# Tuning a nanobody against an FeS assembly SUF system protein

The target, an FeS assembly SUF system protein from Bacteroidota: METDEDALAEVVIDKIKLVYDPEIPLNVYDLGLIYRVDINNYDVAITMTLTNPACPSGSEIAGAVKRVIEDIPGVRSTTVRVTFDPPYSPEMMSDAARLELGLL

The starting nanobody: QVQLQESGGGLVQAGGSLRLTCALSERTDSIISMGWFRQPPGKEREFVASLEWEGALKHYTDSVKGRFTISRDNAENTLYLQMNSLKTEDTAVYYCAAAEIPARDSLSAYDYWGQGTQVTVSS

A model of the two together, with the target as the first chain:
């Protein structure tokens, strides 16, 4: 097991928490928008969704995720793919986020 | 449907270690996330850790971060929880859980549950 990749995954998560949804005042990680993180030899691939497929800010959010990950020392490349399969569900939020939004 | 079976629980002194195992007995193609939850005596079931079944994403509750490590072996259809530096407050029944969506700490996101394994940490 490569411990450097586990450490990189933790830093990637911390960086993603800096990116906020423009309509919902919570970061995209706590909203449950990050579906998958793949790390391969310091190449990072993010699969994510948006709370609303019609959101005009979607490309800006994905771009912000890419930028914060690219700032991590040692990251060679970052790709971000937006998907709506599966459809976003509030069950994907952290419990803390659901409580803050009044969904618990 | 997916069936989950925990093992590896027991009695251990504070400061000790245990490794919990969760075996998945059937179709795993639909499983996206897996996690460990626990129910301390007299308390509600609470989140411990989760991971992506096919990716790198892991999440831990704050009280176990740095002490517990969630991992998996997809070839053996097995989820693990390595518990180090155990404290008496870690005493609980530990449950393995599986979700067909990307899930983290929300109990309602997990559709499949094991029967639980008792962990008791004595001083």
């Amino acid at each position: 097991m490569e411990t450097d990749e586990d450490a990189l995954a933790e830093v990637v998560i911390d960086k993603i928490k800096l990116v906020y949804d423009p309509e919902i005042p919570l970061n995209v990680y706590d909203l449950g928008l990050i579906y998958r993180v793949d790390i391969n030899n310091y190449d990072v691939a993010i699969t994510m969704t948006l709370t609303n497929p019609a959101c005009p800010s979607g490309s800006e959010i994905a771009g912000a995720v890419k930028r914060v990950i690219e700032d991590i020392p040692g990251v060679r490349s970052t790709t971000v793919r937006v998907t709506f399969d599966p459809p976003y569900s509030p069950e994907m939020m952290s419990d803390a986020a659901r409580l803050e939004l009044g969904l618990l | 449907q997916v069936q989950l079976q925990e093992s590896g629980g027991g009695l251990v002194q504070a400061g000790g270690s245990l490794r919990l195992t969760c075996a998945l007995s059937e179709r795993t193609d639909s499983i996206i996330s897996m996690g460990w939850f626990r129910q301390p005596p007299g308390k509600e079931r609470e989140f411990v850790a989760s991971l992506e079944w096919e990716g790198a994403l892991k999440h831990y509750t704050d009280s176990v971060k740095g002490r517990f490590t969630i991992s998996r072996d997809n070839a053996e259809n097995t989820l693990y929880l390595q518990m180090n530096s155990l404290k008496t407050e870690d005493t609980a029944v530990y449950y393995c859980a599986a979700a067909e969506i990307p899930a983290r700490d929300s109990l309602s996101a997990y559709d499949y549950w094991g029967q639980g394994t008792q962990v008791t940490v004595s001083s």

The site spanned a target strand (Y35 to I39), nearby helical residues such as D6, I13 and Y29, and a stretch of helix and loop from E91 to R98. The nanobody met it with its CDR2 and CDR3 loops. Numbering is sequential along each chain and follows no antibody scheme.

Each mutant was made from the best design so far and compared with it. All structures and outcomes here were computed, and none was tested in the lab.

## CDR3 and the target's E91 to R98 stretch

Following S106R, the complex was predicted to be less stable. Serine had hydrogen-bonded to target D95 and R98. Arginine instead lay along target E91 to S94, bonding to the E91 backbone but bringing its positive charge near R98. Binder I101 and D105 also lost contacts, so both bulk and repulsion may have hurt.

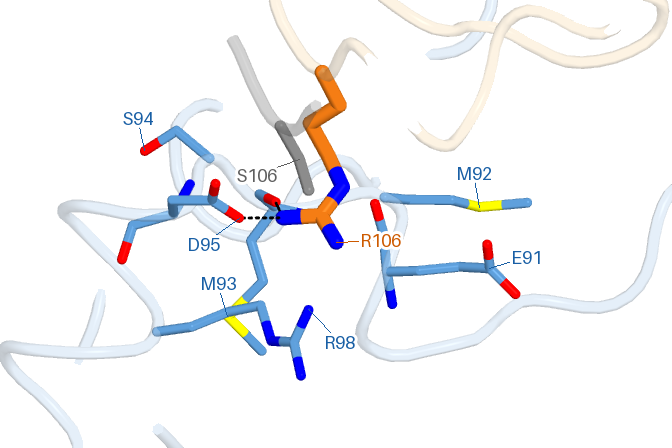
S106R, with the old side chain in gray, the new one in orange, and target E91 to D95 and R98 in blue. In every panel, a dashed line is a polar contact in that particular model; the text goes by what most predictions agree on, which may be fewer bonds.

The predicted outcome of D105I was a large loss of engagement. Aspartate had rested against target S94 and D95 and hydrogen-bonded to the D95 backbone, despite their like charges. Isoleucine's side chain cannot make that bond, a possible cause, though the mutant could not be placed reliably on the target.

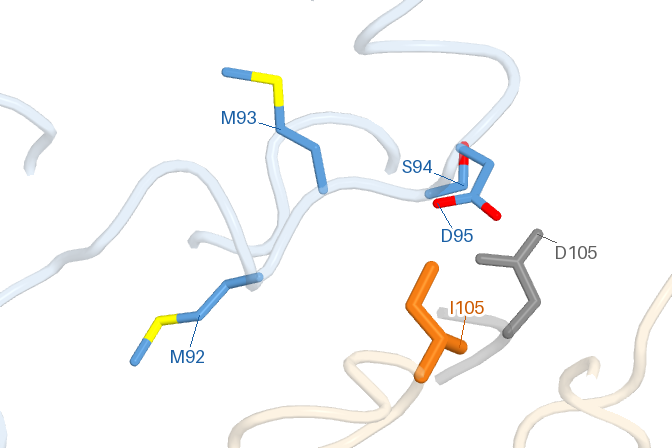
D105I beside target M92, M93, S94 and D95.

Checked in silico, S108D looked like an upgrade. A hydrogen bond to target R98 became a salt bridge, which apparently outweighed the like charge of nearby target E91. Binder A56, K58 and I101 also gained packing against target E5, D6 and E91, respectively. S108D was carried forward.

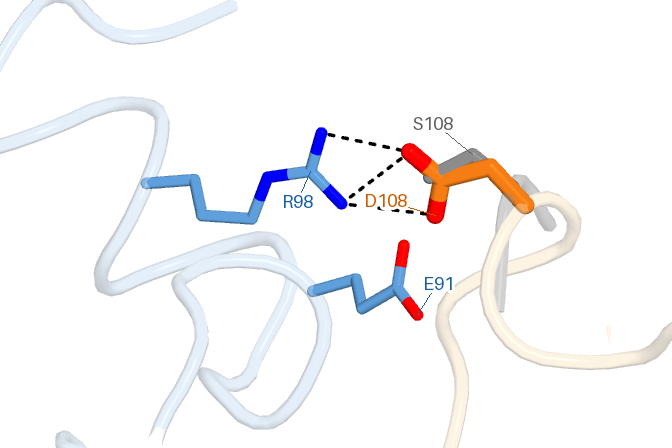
S108D with target E91 and R98.

## CDR2 at the target strand

A56V reduced modelled engagement relative to the best design so far. Valine kept alanine's backbone hydrogen bond to target V37 and its contact with I39, but leaned on V37 in place of E5. Binder K58, S106 and A109 lost contacts too, suggesting that branching close to the backbone nudged the nanobody out of position.

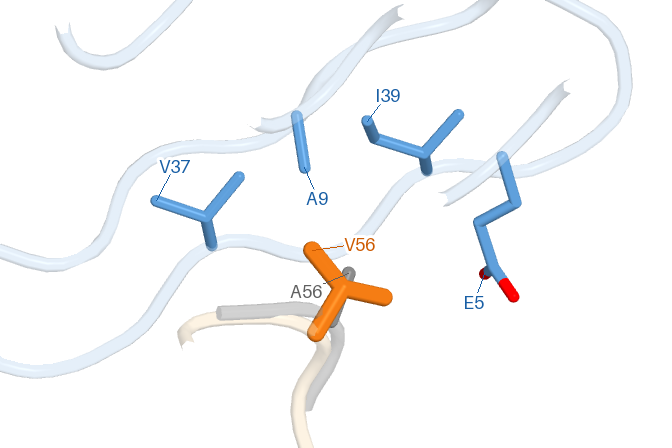
A56V among target E5, A9, V37 and I39.

With A56G, predicted engagement faded sharply, and no dependable binding arrangement emerged. Glycine removed the methyl group from a residue that had touched target E5 and I39. It may also have loosened the backbone that paired with target V37.

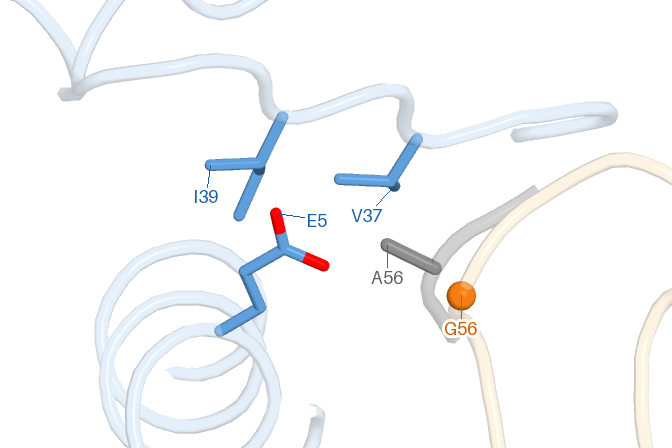
A56G near target E5, V37 and I39.

## CDR3 between target Y29 and D95

The I101M mutant was expected to bind about as well as the best design so far. Isoleucine had touched target E91 and M92, while methionine kept only M92. Either hydrophobic side chain seemed adequate for that contact, and I101 stayed.

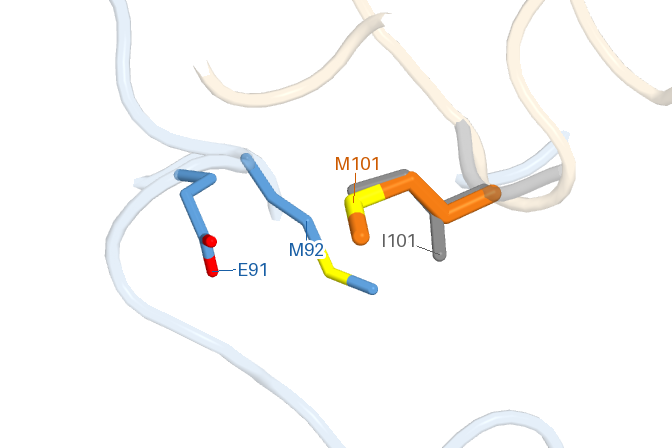
I101M beside target E91 and M92.

After D105F, the modelled complex was far less stable. The ring settled against target S94, but aspartate's packing and hydrogen bond with target D95 disappeared, as did binder S106's bond to the target M93 backbone. Hydrophobic bulk appeared to be a poor substitute for these polar links.

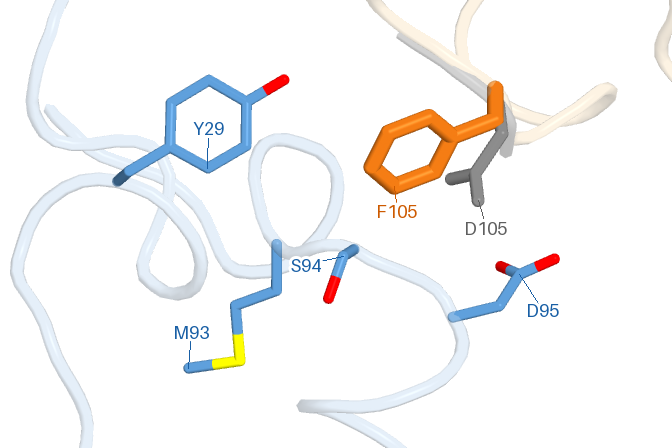
D105F with target Y29, M93, S94 and D95.

For R104L, the computed outcome was an improvement. Arginine had hydrogen-bonded to the target backbone at Y29 and I34 in the starting design, but by now it only lay against Y29. Leucine preserved that contact and added target S94, so a compact nonpolar group probably served better than a long, charged one. R104L was kept.

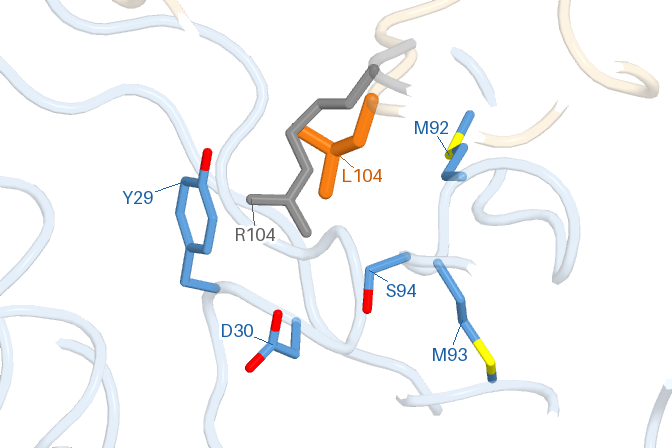
R104L among target Y29, D30 and M92 to S94.

## CDR2 around target V37

Checked in silico with L104 in place, A56V looked like a severe downgrade. Alanine had paired with the target V37 backbone and touched I39, whereas this mutant had no trustworthy placement. The contacts did not explain why valine cost more than before.

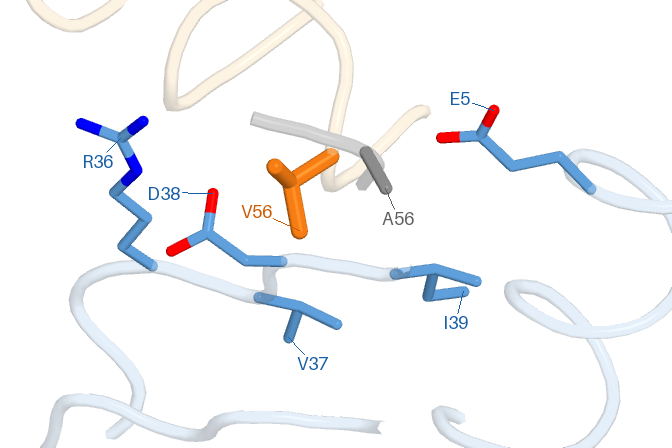
A56V laid onto the earlier design's pose, with target E5 and R36 to I39.

L57I greatly reduced predicted engagement. Leucine had nestled against the hydrophobic target residues I13 and V37. Isoleucine is just as greasy but branches nearer the backbone, so shape was the likely problem, although the mutant's position was too uncertain to confirm it.

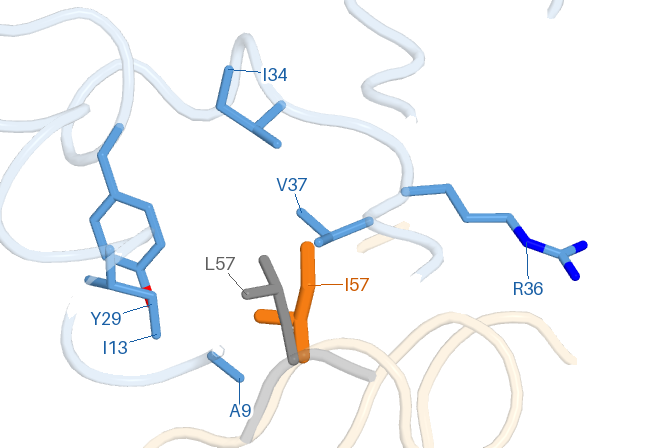
L57I laid onto the earlier design's pose, near target A9, I13, Y29 and V37.

## Both loops, from target R98 to the strand

With S106A, computed engagement held roughly steady. Serine's hydrogen bonds to target D95, R98 and the M93 backbone vanished, and alanine only grazed that area. Those bonds seemed to offer little net benefit, perhaps because water could satisfy the same groups. S106 was retained.

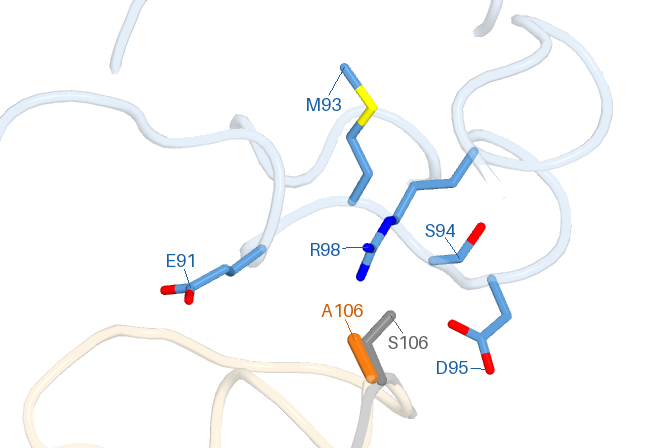
S106A with target E91, M93, D95 and R98.

The P102I mutant was predicted to bind far less avidly than the best design so far. Proline had sat against target Y35, and its replacement yielded no convincing complex. Proline both fits well against aromatic rings and stiffens loops, and either role could have mattered.

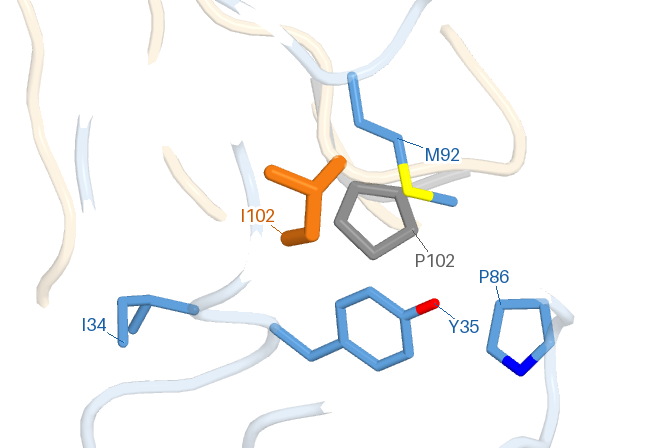
P102I among target I34, Y35, P86 and M92.

Following A56E, the complex was computed to be much less stable, with its geometry unresolved. Alanine had bonded to the target V37 backbone and touched I39. A negative charge plausibly suited neither those nonpolar neighbours nor nearby target E5.

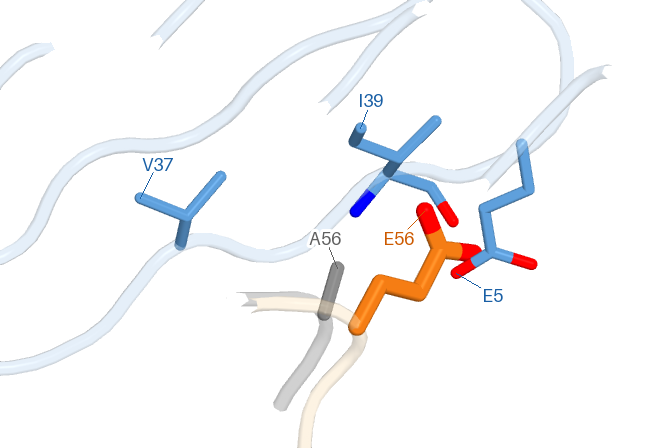
A56E laid onto the earlier design's pose, beside target E5, V37 and I39.

The modelled outcome of S106L was a heavy loss. Serine's bonds to target M93, D95 and R98 gave way to an arrangement too uncertain to read. Since alanine had shed those bonds harmlessly and arginine had also done poorly, limited room was the likelier explanation.

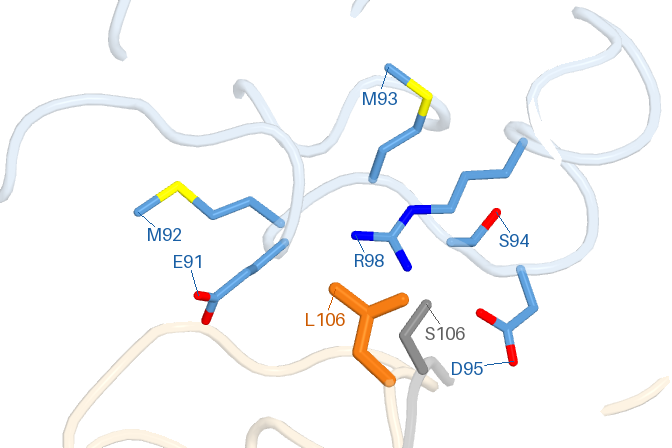
S106L beside target E91 to D95 and R98.

## CDR2 along target Y35 to I39

In silico, E52I came out as an upgrade. Glutamate had pressed against target R36 and hydrogen-bonded to the V37 backbone, while isoleucine merely brushed target Y35. Binder E54 traded its backbone bond to target R36 for packing, binder P102 gained target P86, and binder A56 lost target I39.

Isoleucine's own contacts did not explain the gain. It may have come from those shifts, or from no longer partly burying a charge. E52I was carried forward.

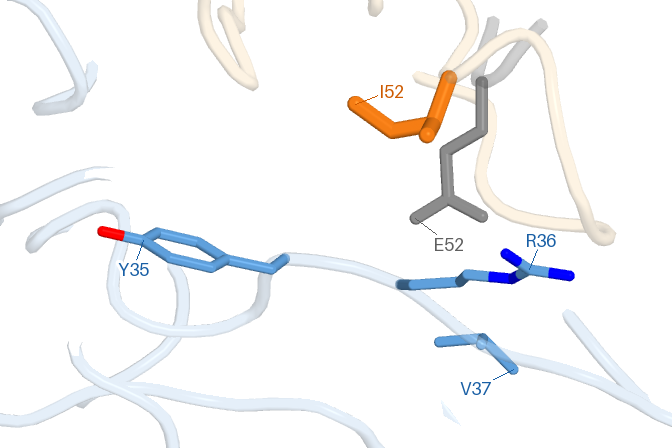
E52I with target Y35, R36 and V37.

A56L left predicted engagement comparable to that of the best design so far. Leucine kept the backbone bond to target V37 and the contact with E5, and also reached target A9 and I39, to no clear advantage. Its tolerance suggested that valine's trouble had been shape more than size. A56 stayed.

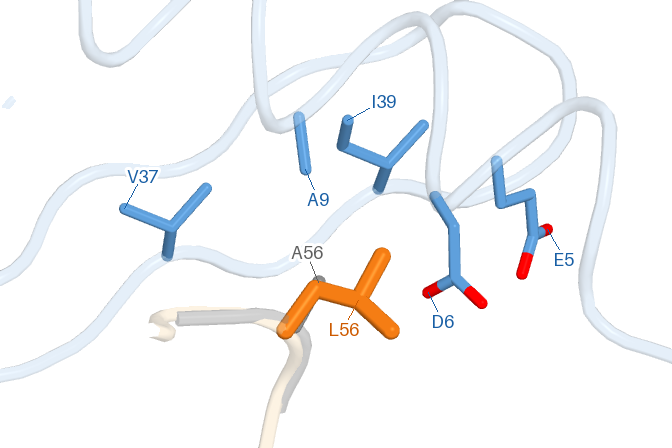
A56L among target E5, A9, V37 and I39.

## Polar side chains facing target D95, Y29 and R36

The D105S mutant's modelled engagement faded. Serine only skimmed target S94 and D95 and lacked aspartate's bond to the D95 backbone. Together with the isoleucine and phenylalanine results, this implied a need for both polarity and reach.

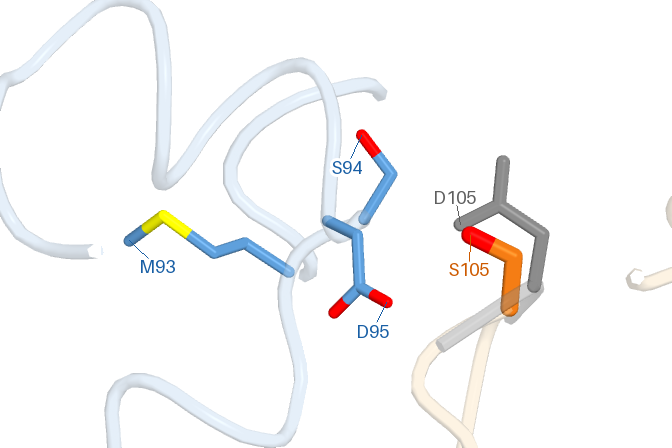
D105S beside target M93, S94 and D95.

The H59Y mutant was expected to bind much less avidly than the best design so far. Tyrosine still touched target Y29 but lost histidine's hydrogen bond to it. Binder K65 also came near the like-charged target K17, and binder A56 left target E5, suggesting that the larger ring shifted the nanobody.

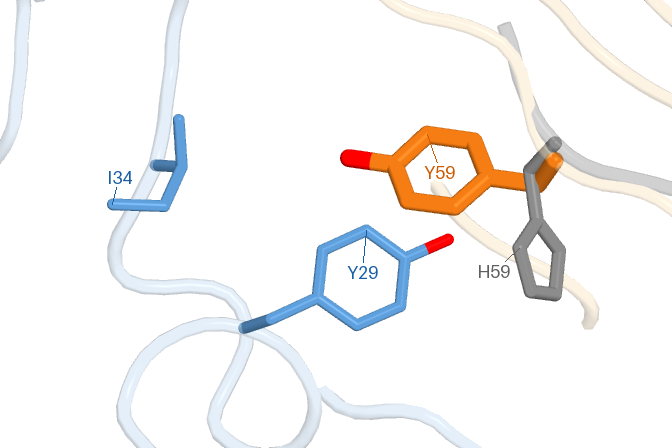
H59Y with target Y29 and I34.

Following E54L, the predicted complex was far less stable. Glutamate had lain against target R36, whereas leucine found no lasting partner. Binder P102 gained target M92, while binder A56 lost target E5. Removing a negative charge from beside the arginine probably contributed, although no salt bridge had been seen there.

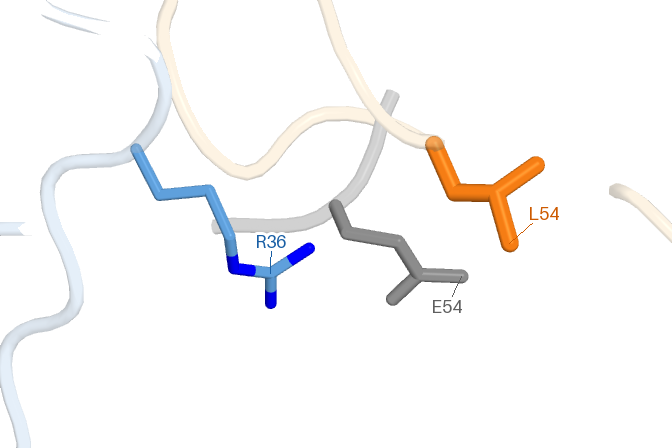
E54L beside target R36.

## The whole interface

The best design overall combined E52I/R104L/S108D. It was predicted to engage the target far better than the starting nanobody, through a confidently modelled interface.

Its sequence: QVQLQESGGGLVQAGGSLRLTCALSERTDSIISMGWFRQPPGKEREFVASLIWEGALKHYTDSVKGRFTISRDNAENTLYLQMNSLKTEDTAVYYCAAAEIPALDSLDAYDYWGQGTQVTVSS

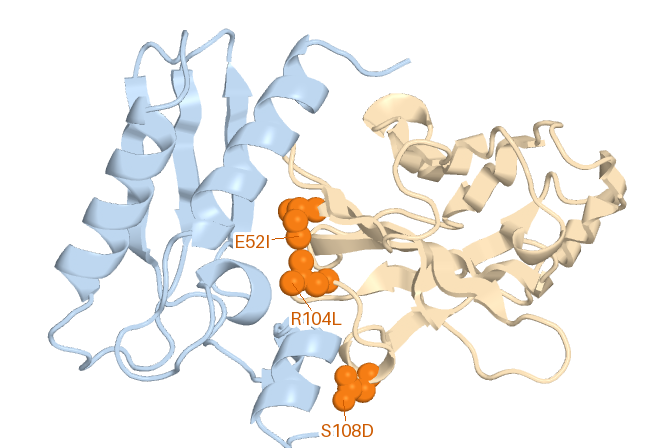
The whole final complex, with the target in pale blue, the binder in pale orange and the E52I/R104L/S108D side chains as orange spheres.

In CDR2, the predictions favored glutamate at 54 against target R36, leucine at 57 against target I13 and V37, and histidine at 59 bonded to target Y29. Position 56 paired its backbone with target V37 and accepted alanine or leucine, but not glycine, valine or glutamate. Isoleucine was preferred to glutamate at 52. Binder K58 formed a salt bridge with target D6, though no mutation tested its worth.

In CDR3, they favored a hydrophobic residue at 101 against target M92, proline at 102 against target Y35 and P86, and leucine over arginine at 104. Aspartate was preferred at 105, reaching the target D95 backbone, and at 108, pairing with target R98. Position 106 did best with something small, either serine or alanine.

The changes to avoid, by these predictions, were bulk at 106, branching next to the backbone at 56 or 57, loss of the proline at 102, and greasier replacements for the polar residues at 54, 59 and 105.